Target: heavy metal-binding domain-containing protein from Methanomassiliicoccales; the sequence may be one domain of it.

Target sequence: MIVTTTKEVPGRNYMIIGIAKGTGGGEERKKSVSEYCDEAISDLEDCARQMYADAVVAVSFSVTETGGEKHRRCQVLAYGTAVSFLDR

Starting binder sequence: SNNRPLSAFEREAIRNFLRYFLKAVGEYADARDVARELLGALEGGTIDAWVDRRVAATPDEELQKLYKRLLYYARNENAKQLLIALTEEALQ

The two are predicted to dock like this:
Amino acid sequence: MIVTTTKEVPGRNYMIIGIAKGTGGGEERKKSVSEYCDEAISDLEDCARQMYADAVVAVSFSVTETGGEKHRRCQVLAYGTAVSFLDR
Amino acid sequence: SNNRPLSAFEREAIRNFLRYFLKAVGEYADARDVARELLGALEGGTIDAWVDRRVAATPDEELQKLYKRLLYYARNENAKQLLIALTEEALQ
Repeated sequence: MIVTTTKEVPGRNYMIIGIAKGTGGGEERKKSVSEYCDEAISDLEDCARQMYADAVVAVSFSVTETGGEKHRRCQVLAYGTAVSFLDR
Repeated sequence: SNNRPLSAFEREAIRNFLRYFLKAVGEYADARDVARELLGALEGGTIDAWVDRRVAATPDEELQKLYKRLLYYARNENAKQLLIALTEEALQ
């Protein structure tokens, strides 16, 4: 599945079908922020597959840290516009 | 199976989807007949079985995805009611 931060997939017309969202997160000592972002993208892809989307465009991340120094947690939200490609 | 309200963005997406869906099926079948069947399936709670039958009868994979997306939307009660209203509109 194409997942991109750009607003479009070049050369493809599409219909917007909804918003795809995914989350990742956990203790900072266990995984990097990048790894939690990968989890959020994987979860977003699962969301988009349930819609039968062809791509997710305009993907953004929101990263939040919570908890104290010994138990600091990272939370990642990934979100974007789920689209279906149109036949020419 | 959920009652989450739809945003204006989601409502517009469903409206555009149904318009596109009826145009696409019209290439292969009588769109009015399909719309009547869809309305009956949504109102009668048989949308799952109806989609399975349409997908089994349709070799075009892109059209199969459109049928499956109807089932996806129908899981939300607000989206299902919107599809009912829009399909009734299309039949007038």

Every structure and binding effect described here is computed, not measured in a laboratory.

## Variant 1: Y72L

The first edit is in helix 4 of the binder, where Tyr72 lies against Gln50 and Met51 of the target. Y72L replaces its aromatic ring with a smaller aliphatic side chain.

Given Y72L, the model would expect binding that is diminished, so the starting design remains the current lead. Leu72 has no reliably modelled position, which leaves its contacts uncertain. Leucine lacks both the ring and the hydroxyl of tyrosine, and probably covers Gln50 and Met51 less well.

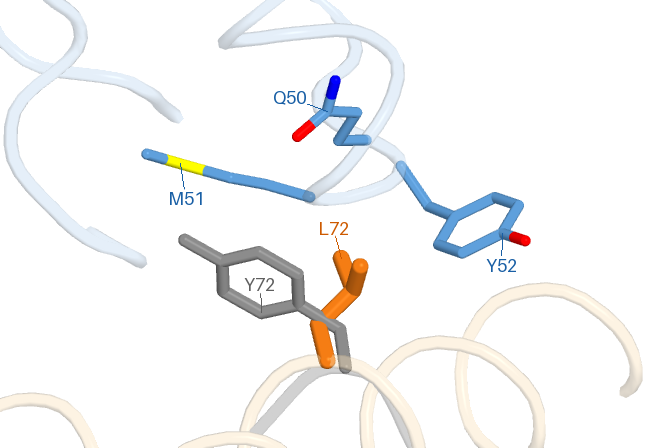
Y72L laid onto the earlier design's pose, with the old side chain in gray, the new one in orange and target residues Gln50, Met51 and Tyr52 in blue. Only one of the repeated predictions is pictured each time, with dashes for its possible hydrogen bonds; the text goes by what most predictions agree on, which may be fewer bonds.

## Variant 2: Y20V

Tyr20, in helix 1, packs against target residues Met15 and Leu86. Y20V puts a much smaller, branched side chain in its place.

With Y20V, the overall complex is predicted to be more loosely bound, and the edit is dropped. The model gives no dependable placement for Val20. A likely reason is size: valine is probably too short to cover both Met15 and Leu86.

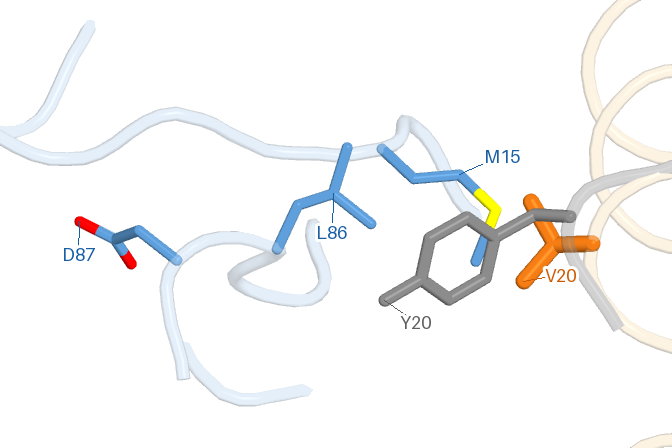
Y20V beside target residues Met15, Leu86 and Asp87.

## Variant 3: A24V

Ala24 lies further along helix 1 and makes no steady contact with the target. A24V adds a little hydrophobic bulk there.

The A24V substitution is predicted to enhance affinity for the target, and the edit is carried forward in the new current lead. Val24 now packs on the target's Arg88. Nearby, Glu27 forms a salt bridge with Arg88 and Tyr28 a hydrogen bond to it, while Ala13 gains contact with Ile16. Glu62 also no longer sits close to the like-charged Asp54. The larger side chain probably helps by meeting the aliphatic part of Arg88.

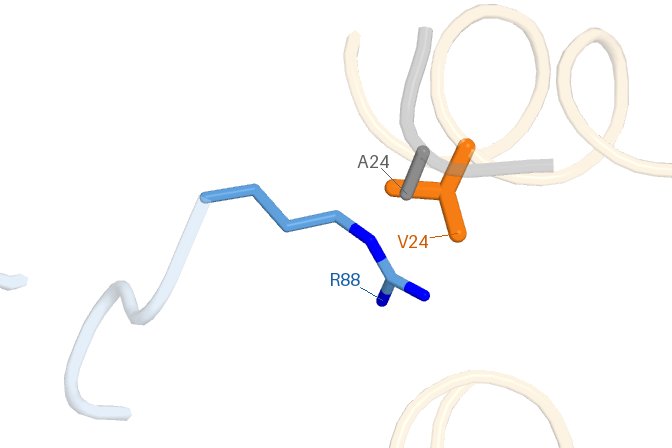
A24V beside target residue Arg88.

## Variant 4: K68Q

Lys68, in helix 4, packs on Tyr52 of the target. K68Q keeps a polar side chain but removes the positive charge and some of the length.

With K68Q in place, binding to the target is predicted to be weaker than for the current lead, which stands. Gln68 still packs on Tyr52, so the contacts alone do not explain the loss. The missing charge or the shorter reach may be responsible.

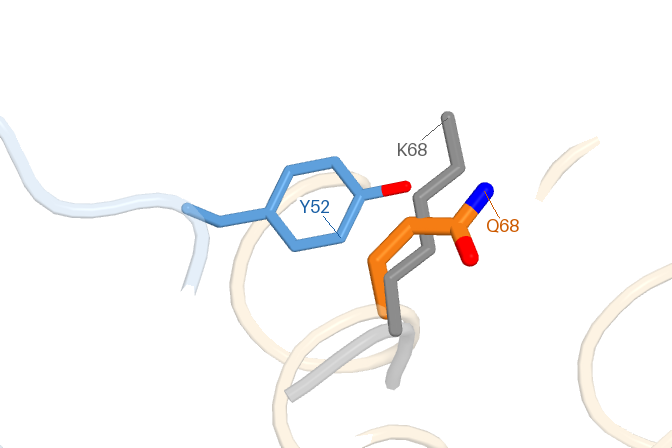
K68Q beside target residue Tyr52.

## Variant 5: N16L + K65R + K68M

This variant combines three edits. Asn16, in helix 1, only grazes target Met15. In helix 4, Lys65 packs on Tyr52 and forms a salt bridge with Asp54, and Lys68 packs on Tyr52.

Given N16L + K65R + K68M, the model would expect binding that is greatly diminished, and none of the edits is kept. Arg65 bridges both Asp54 and Asp87 but gives up its packing on Tyr52, Met68 still covers Tyr52, and Leu16 touches Met15 no more firmly than before. Elsewhere, Tyr20 and Glu62 gain contacts, but Tyr73 loses its hydrogen bond to the backbone of Ile17, Tyr28 its bond to Arg88, and Ala13 its packing on Ile16. These losses may outweigh the additional salt bridge, though the cost cannot be assigned to any one edit.

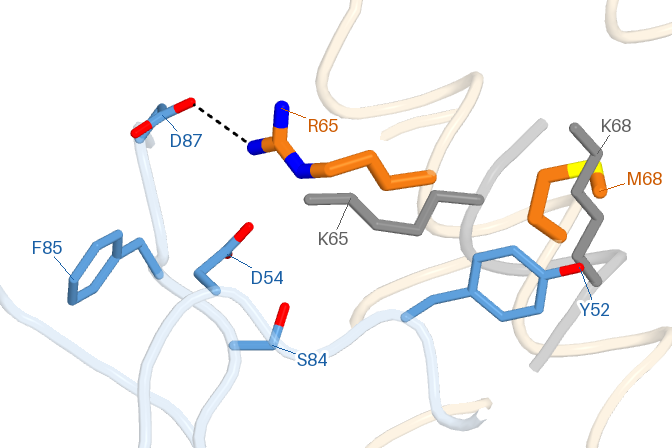
K65R and K68M beside target residues Tyr52, Asp54, Ser84, Phe85 and Asp87.

## Variant 6: F9L + F17H + E61P

Phe9, in helix 1, packs on target residues Ile16, Gly18 and Ile19. Phe17, in the same helix, makes only slight contact with Met15, and Glu61, near the start of helix 4, has no steady target contact. The edits are F9L, F17H and E61P.

With F9L + F17H + E61P, the overall complex is predicted to be much more tightly bound, and all three edits enter the current lead. Leu9 keeps the three contacts of Phe9, His17 still only brushes Met15, and Pro61 remains clear of the target. The one new contact is a hydrogen bond from Lys65 to target Ser84. That seems too little to explain so large a gain; proline's rigidity near the start of the helix may contribute, but this variant cannot separate the three edits.

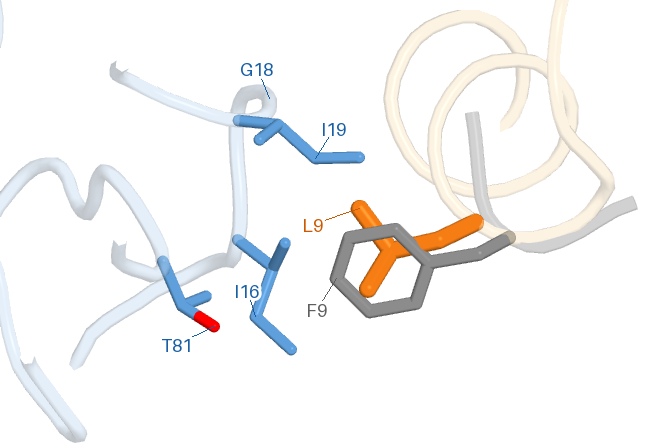
F9L beside target residues Ile16, Gly18, Ile19 and Thr81.

## Variant 7: L9F

L9F restores the original phenylalanine at position 9 while leaving His17 and Pro61 in place. Leu9 packs on target Ile16, Gly18 and Ile19.

The L9F substitution is predicted to be roughly neutral with respect to affinity for the target, and the current lead keeps Leu9. Phe9 makes the same three contacts, so either hydrophobic side chain appears to suit this patch. By inference, the preceding gain owes more to F17H, E61P or the two together than to F9L.

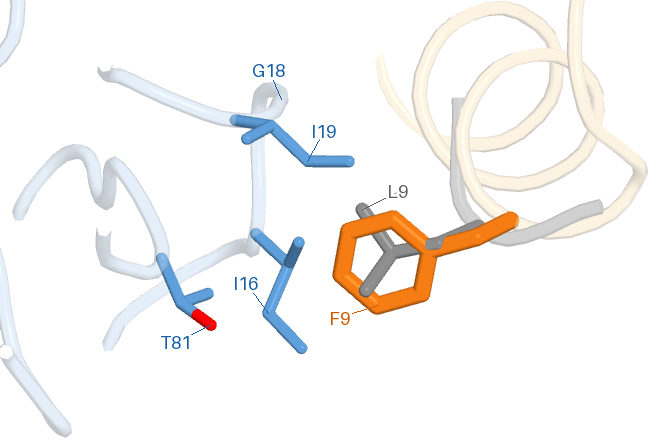
L9F beside target residues Ile16, Gly18, Ile19 and Thr81.

## Variant 8: S7D + V24T + E62L

Ser7, in a loop, lies at the edge of target Ile19. Val24 packs on Arg88. Glu62, in helix 4, packs on Asp87 and Arg88 and forms a salt bridge with Arg88, despite its like charge close to Asp87. The edits are S7D, V24T and E62L.

With S7D + V24T + E62L in place, binding to the target is predicted to be weaker than for the current lead, which is unchanged. Asp7 still only skims Ile19, Thr24 nearly loses Arg88, and Leu62 packs on Arg88 without a salt bridge. Weaker engagement of Arg88 is a plausible cause, but the edits cannot be ranked.

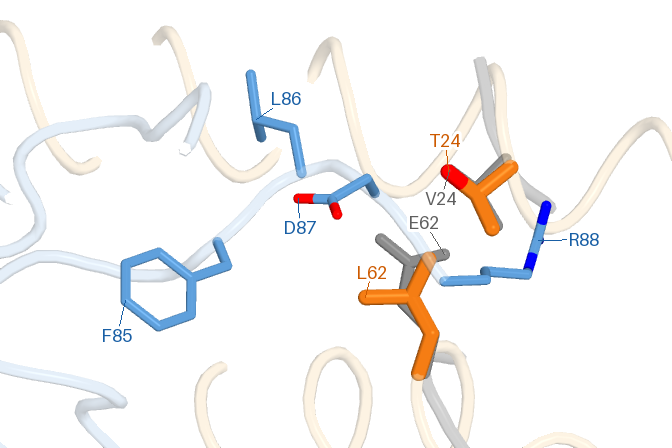
V24T and E62L beside target residues Phe85, Leu86, Asp87 and Arg88.

## Variant 9: E62K + R69E + Y72F

All three edits fall in helix 4. Glu62 pairs with target Arg88. Arg69 packs on Ile17 and hydrogen-bonds to Ser84 and to the backbone of Met51 and Tyr52. Tyr72 packs on Gln50 and Met51. E62K and R69E reverse charges, while Y72F removes only a hydroxyl.

Given E62K + R69E + Y72F, the model would expect binding that is much diminished, and the edits are discarded. None of the three new side chains has a trustworthy modelled position. The reversal at position 62 would set a positive charge against Arg88, a likely penalty, though its share of the loss is unknown.

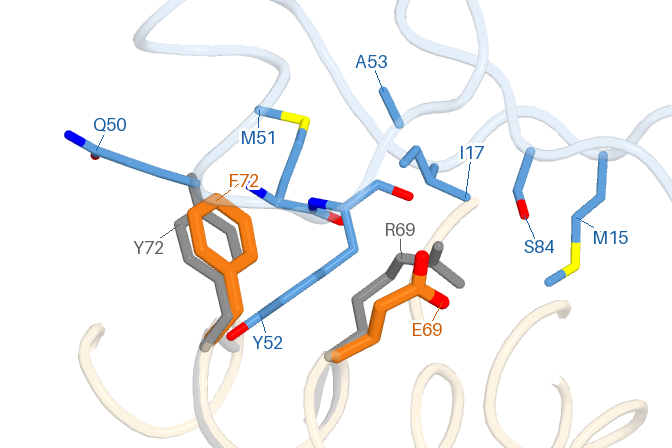
R69E and Y72F laid onto the earlier design's pose, beside target residues Met15, Ile17, Gln50, Met51, Tyr52, Ala53 and Ser84.

## Variant 10: E10I + Y20H + Y73Q

Glu10, in helix 1, has only marginal contact with target Ile19. Tyr20 packs on Met15 and Leu86, and Tyr73, in helix 4, hydrogen-bonds to the backbone of Ile17. The edits are E10I, Y20H and Y73Q.

With E10I + Y20H + Y73Q, the overall complex is predicted to be far more loosely bound, so the lead stays as it was. Ile10 gains packing on Gly18, but His20 keeps Met15 and loses Leu86, and Gln73 has no steady contact. Glu62 also loses its salt bridge with Arg88, and Lys65 its bond to Ser84. The loss of several anchoring contacts together probably outweighs the new packing.

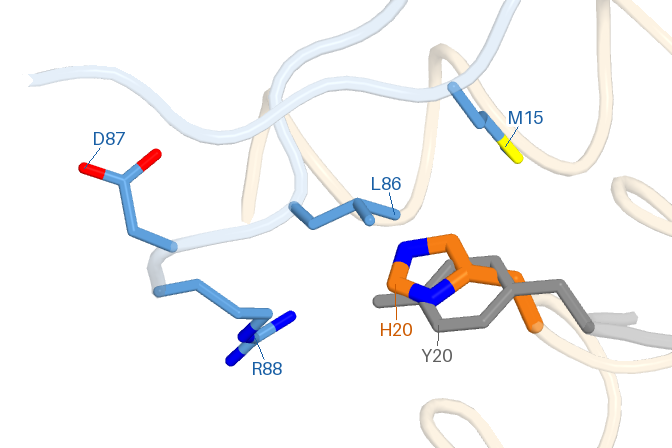
Y20H beside target residues Met15, Leu86, Asp87 and Arg88.

## Variant 11: E27W

Glu27, in helix 1, packs on target Arg88 and forms a salt bridge with it. E27W exchanges the negative charge for a large aromatic ring.

The E27W substitution is predicted to reduce affinity for the target, and Glu27 is retained. Trp27 scarcely meets Arg88, and Val24 and Glu62 also lose contacts with that residue. Neutral tryptophan cannot replace the salt bridge, which is the likeliest reason for the loss.

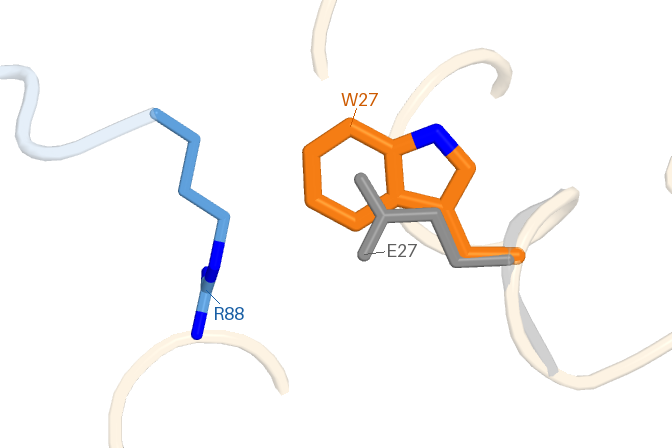
E27W beside target residue Arg88.

## Variant 12: H17F + D60Q + K68S

His17 lies only at the fringe of target Met15. Asp60, in the loop before helix 4, forms a salt bridge with Arg88, and Lys68 packs on Tyr52. The edits are H17F, D60Q and K68S.

With H17F + D60Q + K68S in place, binding to the target is predicted to be much weaker than for the current lead, which carries on unaltered. Phe17 adds nothing firm at Met15, Gln60 has no steady contact, and Ser68 still packs on Tyr52. Val24 and Glu27 also lose contacts with Arg88. Removing the charge at position 60 plausibly contributes, but the effects remain entangled.

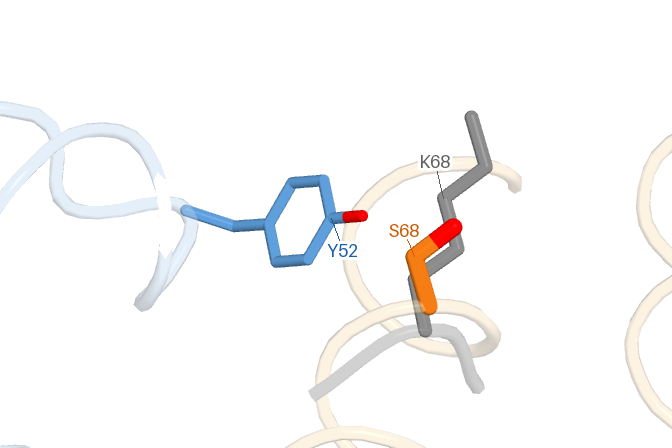
K68S beside target residue Tyr52.

## Variant 13: V24E + K68R + R69M

Val24 and Lys68 pack on target Arg88 and Tyr52, respectively. Arg69 packs on Ile17 and hydrogen-bonds to Ser84 and to the backbone of Met51 and Tyr52. The edits are V24E, K68R and R69M.

Given V24E + K68R + R69M, the model would expect binding that is severely diminished, and the lead is kept. Glu24 finds no steady partner, even with Arg88 nearby. Arg68 still packs on Tyr52, while Met69 packs on Ile17 and Tyr52. Methionine's side chain cannot make the hydrogen bonds of Arg69, a probable but not isolated part of the cost.

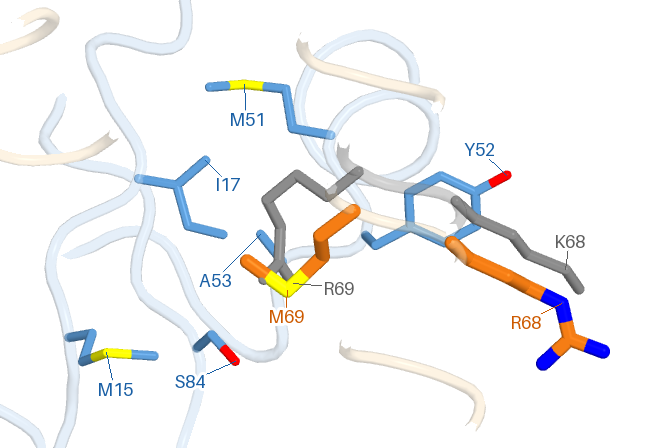
K68R and R69M beside target residues Met15, Ile17, Met51, Tyr52, Ala53 and Ser84.

## Variant 14: A13Q + V24A + Y28F

All three edits are in helix 1. Ala13 packs on target Ile17, Val24 packs on Arg88, and Tyr28 makes only light contact with Arg88. The edits are A13Q, V24A and Y28F.

With A13Q + V24A + Y28F, the overall complex is predicted to be much more loosely bound, and no edit is adopted. Gln13 shifts to Ile16, Ala24 hardly reaches Arg88, and Phe28 now packs on it. Leu9 loses Ile16 and Gly18, perhaps because the bulkier Gln13 crowds the area, though the three edits are not separated.

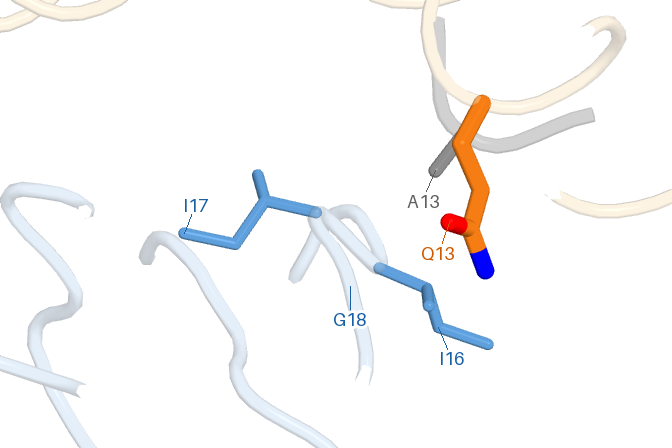
A13Q beside target residues Ile16, Ile17 and Gly18.

## Variant 15: A13G

Position 13 is now edited alone. Ala13 packs on target Ile17, and A13G removes its methyl group.

The A13G substitution is predicted to be close to neutral with respect to affinity for the target, and Ala13 stays. Gly13 makes only faint contact with Ile16, Ile17 and Gly18. Asn16 gains contacts with Met15 and the backbone of Ile16, while Leu9 loses Gly18 and Lys65 loses Ser84. These gains and losses may roughly cancel.

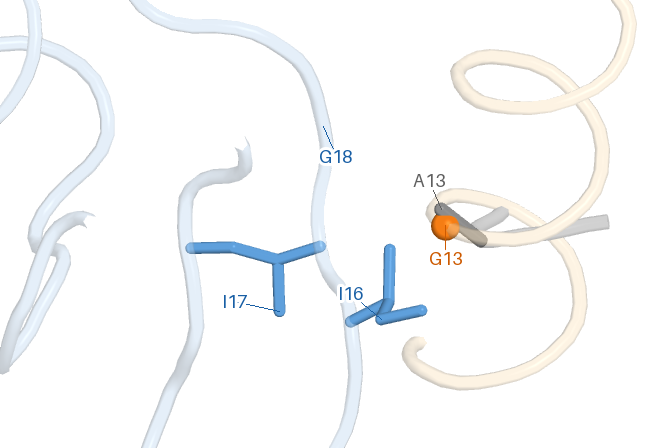
A13G beside target residues Ile16, Ile17 and Gly18.

## Variant 16: S7M

Ser7, in the loop before helix 1, sits at the margin of target Ile19. S7M gives it a long hydrophobic side chain.

With S7M in place, binding to the target is predicted to be about the same as for the current lead, and Ser7 is retained. Met7 does pack on Ile19, but this added hydrophobic contact brings no clear predicted benefit, perhaps because Leu9 already covers that residue.

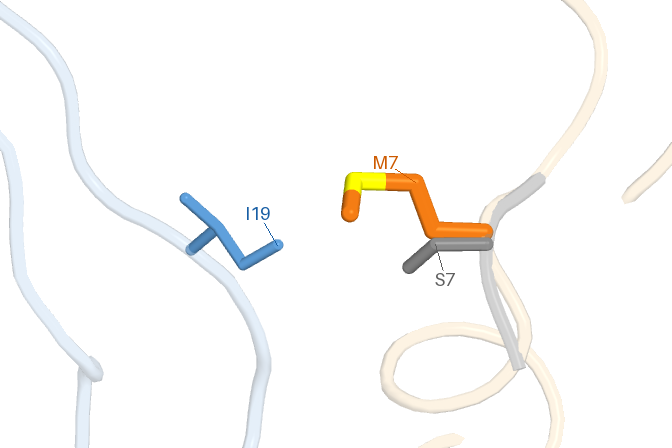
S7M beside target residue Ile19.

## The resulting design

The best design overall is the one that carries A24V + F9L + F17H + E61P. Its predicted binding is far stronger than that of the starting design.

Final binder sequence: SNNRPLSALEREAIRNHLRYFLKVVGEYADARDVARELLGALEGGTIDAWVDRRVAATPDPELQKLYKRLLYYARNENAKQLLIALTEEALQ

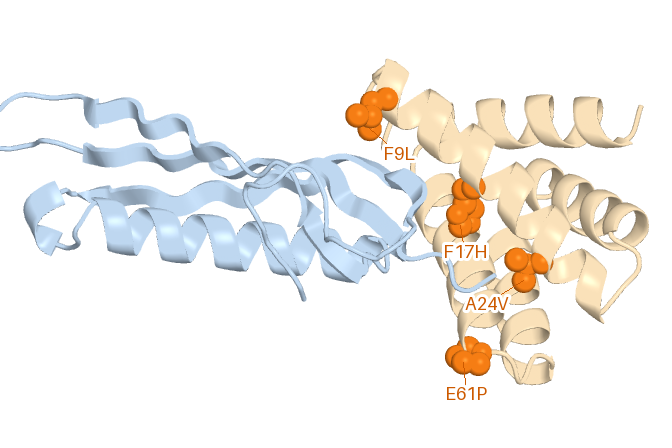
The whole final complex, with the target in pale blue, the binder in pale orange and the side chains that differ from the start shown as orange spheres.

## What this target wants from a binder

The predictions favor a two-helix interface. In helix 1, position 9 needs a hydrophobic side chain against target Ile16, Gly18 and Ile19, and leucine and phenylalanine serve about equally. Position 13 should stay small: alanine and glycine are nearly equivalent, while glutamine appears only in a losing combination. Position 20 favors tyrosine, which spans Met15 and Leu86; valine alone is worse.

Target Arg88 favors a modest hydrophobic residue at position 24, where valine beats alanine, and a negative charge at position 27, where tryptophan is worse. Acidic residues at positions 60 and 62 also pair with Arg88, but their replacements were tested only in combinations.

In helix 4, tyrosine at position 72 is favored over leucine against Gln50 and Met51, and lysine at position 68 over glutamine against Tyr52. Lys65, Arg69 and Tyr73 supply polar contacts with Asp54, Ser84 and backbone groups. Keeping them is prudent, although no variant isolates their value.

The main things to avoid are losing negative charge around Arg88, trimming the tyrosines at positions 20 and 72, and assuming that an extra contact must help. The large gain from F9L + F17H + E61P, with almost no change in contacts, is a reminder that a contact list does not explain everything.